Researcher: The target is MYLIP-A, an E3 ubiquitin-protein ligase from zebrafish. The site is a beta strand and its neighbouring helices, and the binder is a nanobody.

The target sequence is: MLCHVTRPDAVVMEIEVDAKANGEDCLNKVCRKLGIIEVDYFGLQFSGSKGENLWLNLRNRISQQMDNLTPCRLRLRVKFFVEPHLILQEQTRHLFFMHVKEDLHRGHLRMCSEQAQELSALLAQAEFGDYNQNTAKYWYTELCGSEPNQTTINSIIAKHKALEGLSQASVEYQALQLVSSLEHYGVEWHWARDAEAQRLAIGVGPEGIAICRDDFSLVNRISYPIIQIATQSGKSVYLTVTKESSDSVVLLFKLISNRAASGLYRAITETHAFYRCDT

The starting nanobody is: EVKLVESGGGLVQPGGSLRLSCAASGFTFSSHTMSWYRQTPGKQRDLVADIDSGGSTKYADSVKGRFTISRDNTKNTVYLQMNSLKPEDTAVYYCTTDHRIYLFDDGTETYYWGQGTQVTVSS

This is the structural model for those sequences.
Amino acid sequence: MLCHVTRPDAVVMEIEVDAKANGEDCLNKVCRKLGIIEVDYFGLQFSGSKGENLWLNLRNRISQQMDNLTPCRLRLRVKFFVEPHLILQEQTRHLFFMHVKEDLHRGHLRMCSEQAQELSALLAQAEFGDYNQNTAKYWYTELCGSEPNQTTINSIIAKHKALEGLSQASVEYQALQLVSSLEHYGVEWHWARDAEAQRLAIGVGPEGIAICRDDFSLVNRISYPIIQIATQSGKSVYLTVTKESSDSVVLLFKLISNRAASGLYRAITETHAFYRCDT
Amino acid sequence: EVKLVESGGGLVQPGGSLRLSCAASGFTFSSHTMSWYRQTPGKQRDLVADIDSGGSTKYADSVKGRFTISRDNTKNTVYLQMNSLKPEDTAVYYCTTDHRIYLFDDGTETYYWGQGTQVTVSS
Repeated sequence: MLCHVTRPDAVVMEIEVDAKANGEDCLNKVCRKLGIIEVDYFGLQFSGSKGENLWLNLRNRISQQMDNLTPCRLRLRVKFFVEPHLILQEQTRHLFFMHVKEDLHRGHLRMCSEQAQELSALLAQAEFGDYNQNTAKYWYTELCGSEPNQTTINSIIAKHKALEGLSQASVEYQALQLVSSLEHYGVEWHWARDAEAQRLAIGVGPEGIAICRDDFSLVNRISYPIIQIATQSGKSVYLTVTKESSDSVVLLFKLISNRAASGLYRAITETHAFYRCDT
Repeated sequence: EVKLVESGGGLVQPGGSLRLSCAASGFTFSSHTMSWYRQTPGKQRDLVADIDSGGSTKYADSVKGRFTISRDNTKNTVYLQMNSLKPEDTAVYYCTTDHRIYLFDDGTETYYWGQGTQVTVSS
């Protein structure tokens, strides 16, 4: 079967796999073509029929997970983020950087204005080089997806000028260092509702789970050591959590579909398994 | 103590029919997707059909129009009606559930499968 795999830089790869191939067969072929030996950081995403953003299960057949196989449309994304100094290959760091660039463009990064302006300057230096007063306005609009106000532009200009002469590889690494310092670095967000139908943003990260309101204000933070059990039933995910008094409580998260609930369940369990071993 | 017990397999001639049953206990049956998989020796288990808690069904292309999955939540039982059987349908048929338990203390996930029931379609 033919897979169209979109890279973080929007380049589409054509990958042919056996009709009975599992997800890891496709991922390994993608990584081999890209010269990536650090395969464990990456995954393949696809869209569900209700607009869900879903990770392809690497141990299961592709044909059993996808609604459309002609062609099978997948996205190569970073699934597990680590500190930039732990990444061995420059090509791996470049893919992490391209993932971050796309997230900034889409407005998916949660950061203060100062950090966003600093990141914009690093991206501009990486893609366009040294500050140029004749074209800089167009650069920042392109990177951010919309035209920044003049105060924001002036701040970006100042930061961009300070990067004069730095190489693309150097500023890509600095961008990753900046993003790695953010509170929610490596956190994957899922929309859910609690038992009282209040909307929540559930952040699954290296150290545990952040439960936030729809404005991303923190309600609770649950570290993996206090979680006993995760399970999924229908559109719901259940976590059994140990309280300080050794009592247990069950938390309920209801999602828009069975696939979304399975996605949150897999995000929690696979993130825990990855960072439990990657220390 | 999740338990899944398949029954109804046997030997049948091409074009024949069988009805498989899977009795479930130890979890809230009505809240879970129930599935049938089949396996031939030396091969991976293949999805045959599933039915979600709302009654929506999905079929493998190779069985669509010939097999029907159904459930009875009052009996905690899922069924697979197999019509127009072919020699390539010969396999061990397994019942499973999407009920999964992940244990954070050792990072293990518990999957639940029945012991399987043999279906043989003689050529």

Modeller: All structures and binding effects here are computed predictions, and experiments might show something different. Numbering runs sequentially along each chain, without an antibody scheme.

The nanobody's CDR3 loop lies along the target strand, making backbone hydrogen bonds with target Gln228 and Ala230, while its side chains reach the helix bearing Tyr265 and His272. CDR1 meets the end of the strand at target Ser233.

Researcher: In CDR3, Asp105 only grazes target Arg276. What does Asp105 to Phe do?

Modeller: Predicted affinity falls, so the starting sequence remains the working design. The mutant cannot be placed reliably on the target, which leaves no contacts to interpret. A purely hydrophobic ring may be a poor substitute for a charge at the rim of the site.

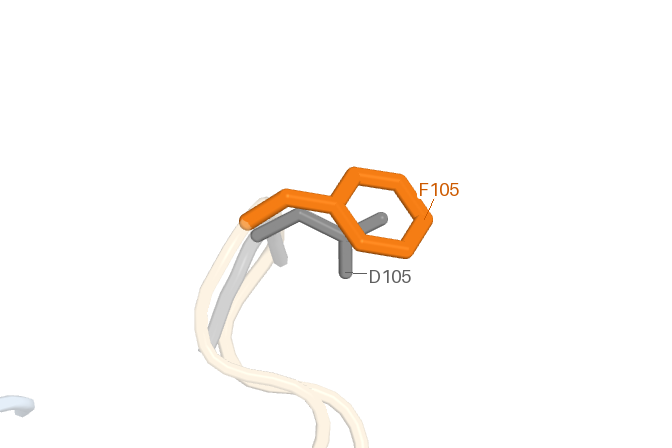
Asp105 to Phe, with no target residue near enough to draw; close-ups show the old side chain in gray, the new one in orange and any target residues in blue. Dashes in these pictures mark polar contacts in a single prediction; the description keeps to bonds found in a majority of the models.

Researcher: And Asp105 to Tyr, from the same faint contact with target Arg276?

Modeller: The modelled interface improves, and Tyr105 enters the working design. Its backbone hydrogen-bonds to target Arg276, while binder Asp106 loses its own backbone bond to that residue. Since Phe lacks only the hydroxyl, a polar tip may make the ring acceptable here, though no contact of the hydroxyl confirms this.

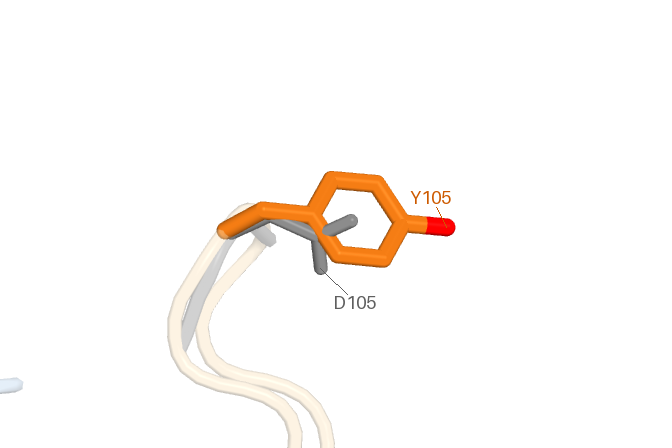
Asp105 to Tyr, with no target residue close enough to be shown.

Researcher: Binder Ile101 rests against Ile229 on the target strand. How does Ile101 to Pro fare?

Modeller: Predicted affinity falls steeply, and Ile101 stays. No dependable binding arrangement emerges. Proline restricts the backbone and lacks an amide hydrogen, so it probably distorts the stretch of CDR3 that pairs with the strand.

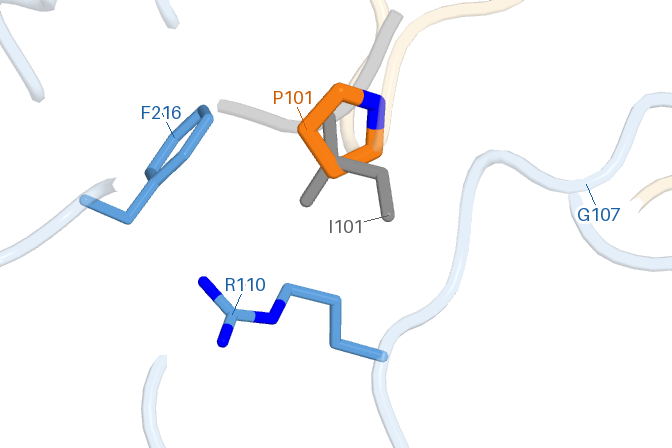
Ile101 to Pro, with the previous binder overlaid on the new pose and target Gly107, Arg110 and Phe216 drawn.

Researcher: His99, early in CDR3, lightly brushes target Thr231 and Gln232. What about His99 to Phe?

Modeller: Predicted affinity is about level, so the mutation is not kept. Phe99 sits against target Thr231 and binder Asp106 regains its backbone bond to target Arg276, but binder Glu109 stops packing against target Tyr265. The gains and the loss may cancel.

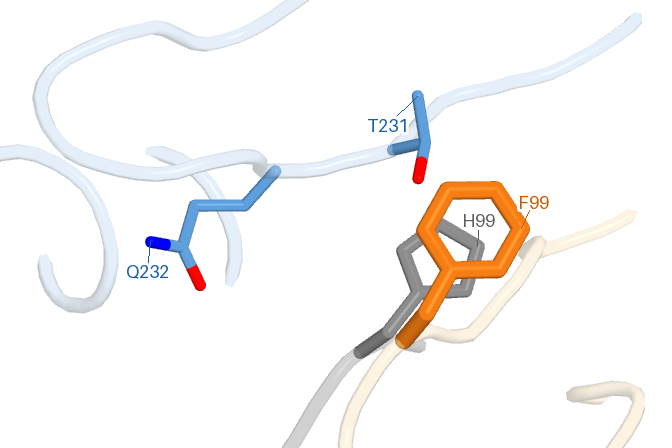
His99 to Phe beside target Thr231 and Gln232.

Researcher: Back at binder Ile101, with its contact to target Ile229, what follows from Ile101 to Tyr?

Modeller: The modelled interface deteriorates sharply, and the working design keeps isoleucine. The mutant's placement is too uncertain to assign contacts. Taken with the proline result, this suggests a need for a compact hydrophobic residue that favors an extended backbone.

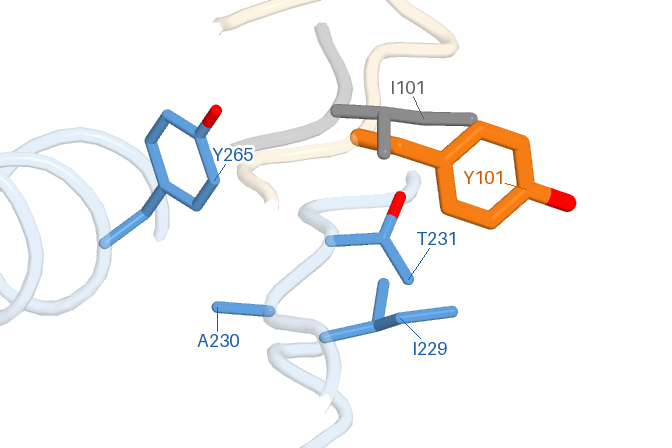
Ile101 to Tyr with target Ile229, Ala230, Thr231 and Tyr265.

Researcher: Binder Arg100 hydrogen-bonds through its backbone to target Thr231 and leans on target Tyr265. What happens with Arg100 to Asn?

Modeller: There is a large fall in predicted affinity, so Arg100 remains. Asn100 keeps both contacts, but binder Ile101 loses its packing against target Ile229. Further away, binder Thr33 and Gln44 gain hydrogen bonds to target Asn258 and Arg61 respectively, and binder Lys43 approaches the similarly charged target Lys20. Such scattered changes suggest that the nanobody shifts without the long arginine side chain.

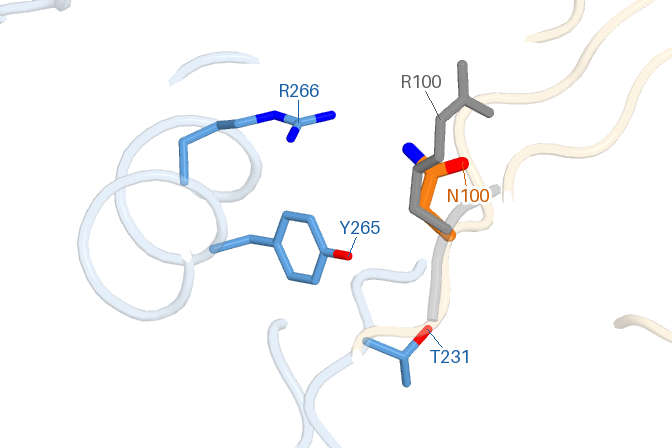
Arg100 to Asn near target Thr231, Tyr265 and Arg266.

Researcher: Binder Phe104 nestles among target Tyr224, Ile227 through Ala230, Ile268 and His272, and pairs its backbone with Gln228. What does Phe104 to Tyr give?

Modeller: A severe deterioration of the modelled interface, so Phe104 is retained. The mutant has no trustworthy pose. The pocket between strand and helix is largely hydrophobic, and an added hydroxyl probably finds too little room or no bonding partner.

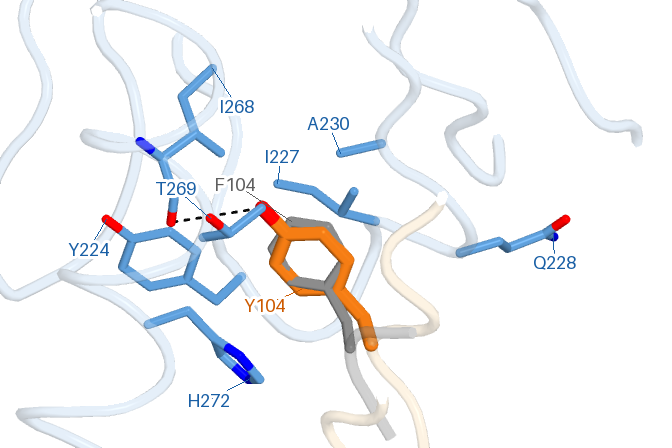
Phe104 to Tyr among target residues including Tyr224, Ile227, Ile268 and His272.

Researcher: Binder His99 still sits at the fringe of target Thr231 and Gln232. How about His99 to Tyr?

Modeller: Predicted affinity rises, and Tyr99 joins Tyr105 in the working design. The new ring also only skims those residues, but binder Arg100 gains a hydrogen bond to target Gln232. The benefit may be indirect, with tyrosine positioning its neighbour in a way that histidine and phenylalanine do not.

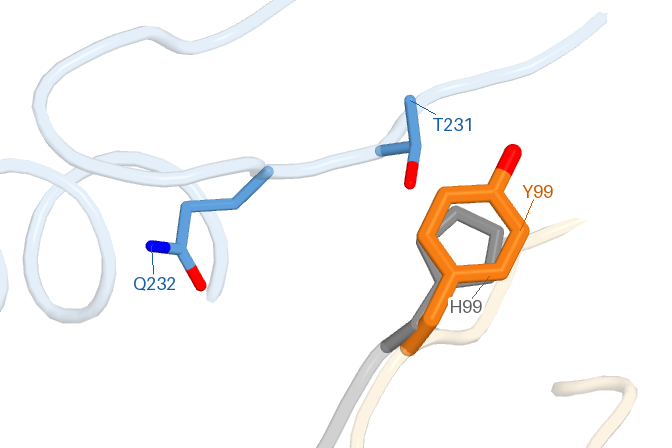
His99 to Tyr next to target Thr231 and Gln232.

Researcher: What about Phe104 to Trp, where the binder's phenyl ring occupies the pocket between target strand and helix?

Modeller: Predicted affinity falls a long way, and the mutation is dropped. The bound position is unreliable, but the larger indole plausibly overfills the pocket, which would agree with the tyrosine result there.

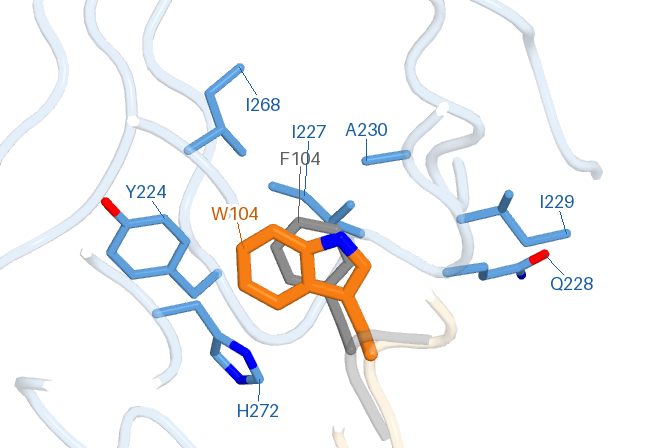
Phe104 to Trp with target residues including Tyr224, Ile229, Ile268 and His272.

Researcher: Binder Leu103 lies against target Ile229. What is the effect of Leu103 to Thr?

Modeller: The modelled interface improves, and the working design takes on Thr103. It makes only glancing contact with target Gln228 and Ile229, so the contacts do not explain the gain. One possibility is that beta-branched threonine favors the extended backbone that binder Tyr102 and Phe104 use to pair with the strand.

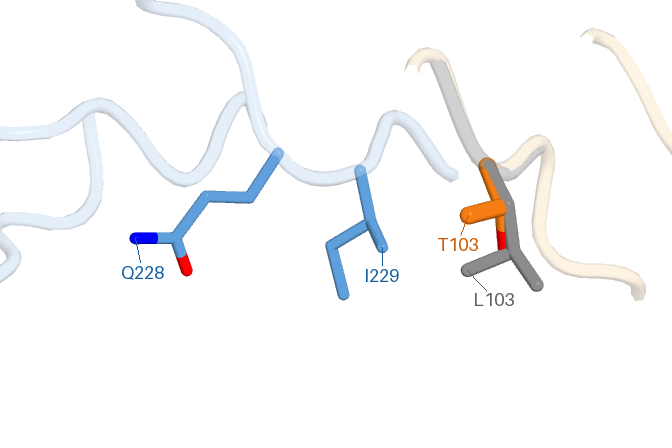
Leu103 to Thr alongside target Gln228 and Ile229.

Researcher: Further along CDR3, Glu109 both packs against and hydrogen-bonds to target Tyr265. What does Glu109 to Leu do?

Modeller: The modelled interface deteriorates, so Glu109 stays. Leu109 hardly reaches Tyr265, and binder Arg100 loses its contacts with target Thr231, Gln232 and Tyr265. New hydrogen bonds from binder Ser31, His32 and Ser53 to target Gly234, Gln232 and Asn258, respectively, apparently fail to compensate. Glutamate's polar end may help hold this side of the loop against the helix.

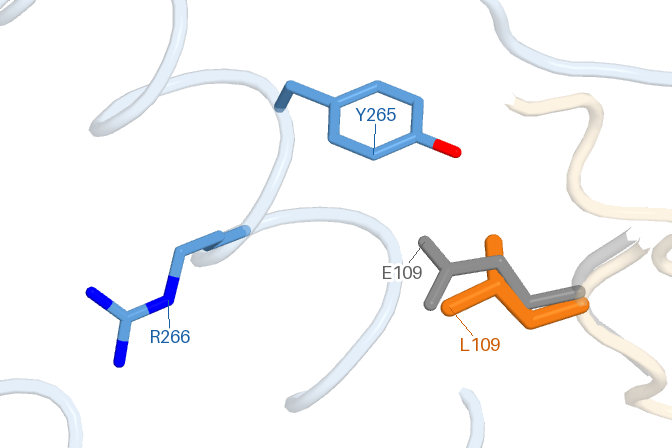
Glu109 to Leu with target Tyr265 and Arg266.

Researcher: And Phe104 to Leu, replacing the binder ring that touches target Tyr224, Ile268 and the rest of that pocket?

Modeller: Predicted affinity is essentially unchanged, and the working design keeps Phe104. Leu104 contacts target Tyr224, Ile227, Ile229 and His272, preserves the backbone pairing with Gln228, and adds a backbone bond to His272. It gives up packing with Gln228, Ala230 and Ile268. Elsewhere, binder Ile101 gains contact with target Thr231, and binder Tyr105 loses its bond to target Arg276. The pocket seems to tolerate a smaller hydrophobic group far better than a larger ring.

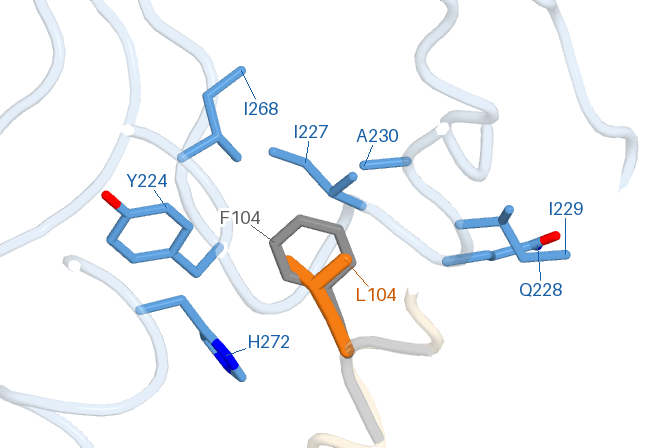
Phe104 to Leu amid target residues including Tyr224, Ile227, Ile229 and His272.

Researcher: In CDR1, His32 sits against target Ser233 and hydrogen-bonds to it. How does His32 to Arg come out?

Modeller: Predicted affinity falls heavily, and His32 is kept. Arg32 touches target Gln232 and Ser233, but now bonds to the side chain and backbone of Gln232. Binder Ser31 gains bonds to target Ser233 and Gly234, and binder Asp46 forms a salt bridge with target Arg61. Meanwhile, binder Tyr99 loses the packing it has by now against target Thr231, and binder Arg100 loses its bond to Gln232. Arg32 may compete with CDR3 for that glutamine, so extra contacts need not mean a better interface.

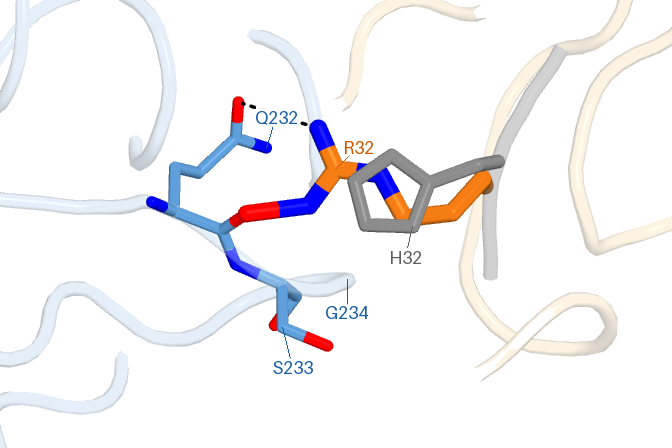
His32 to Arg near target Gln232, Ser233 and Gly234.

Researcher: Binder Tyr102 pairs its backbone with target Ala230, lies on Tyr265, Thr269 and His272, and hydrogen-bonds to His272 and the Thr269 backbone. What about Tyr102 to Trp?

Modeller: The modelled interface holds roughly steady, and Tyr102 stays. Trp102 keeps those contacts except the bond to Thr269 and also reaches target Ala273, while binder Phe104 loses packing with target Gln228. The broader ring may just offset these losses.

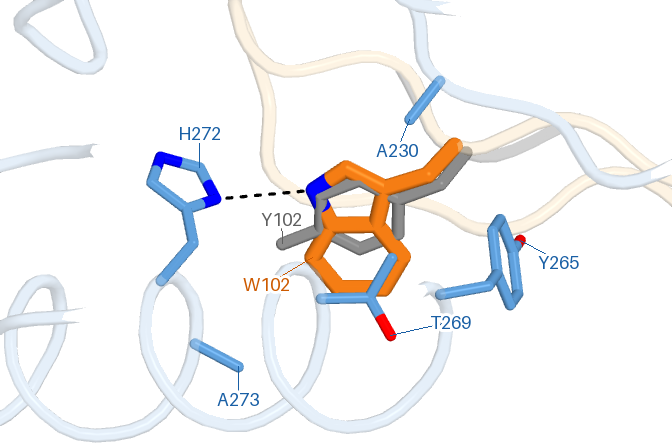
Tyr102 to Trp with target Ala230, Tyr265, Thr269, His272 and Ala273.

Researcher: Which variant ranks highest overall?

Modeller: The one combining His99 to Tyr, Leu103 to Thr and Asp105 to Tyr. Its predicted affinity is far above that of the start, and its interface is modelled with confidence.

Its sequence is: EVKLVESGGGLVQPGGSLRLSCAASGFTFSSHTMSWYRQTPGKQRDLVADIDSGGSTKYADSVKGRFTISRDNTKNTVYLQMNSLKPEDTAVYYCTTDYRIYTFYDGTETYYWGQGTQVTVSS

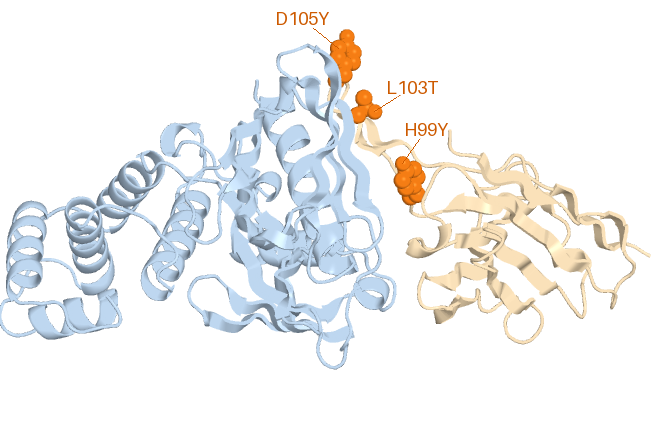
The whole final complex, with the target in pale blue, the binder in pale orange and the side chains that differ from the start as orange spheres.

Researcher: So what does this target want from a binder?

Modeller: The predictions favor an extended CDR3 that pairs with the target strand through binder positions 102 and 104. Position 104 suits Phe or Leu in the hydrophobic pocket, while 102 suits a hydrogen-bonding aromatic, Tyr or Trp, against the helix. Around this core, they favor Ile101 on target Ile229, Arg100 and Glu109 on target Tyr265, and His32 at target Ser233. At the edges, they prefer the hydroxyl-bearing Tyr99, Thr103 and Tyr105, despite modest direct contact.

They argue against Tyr or Trp at binder position 104, Pro or Tyr at 101, Asn at 100 and Arg at 32, and less strongly against the nonpolar Phe at 105 and Leu at 109.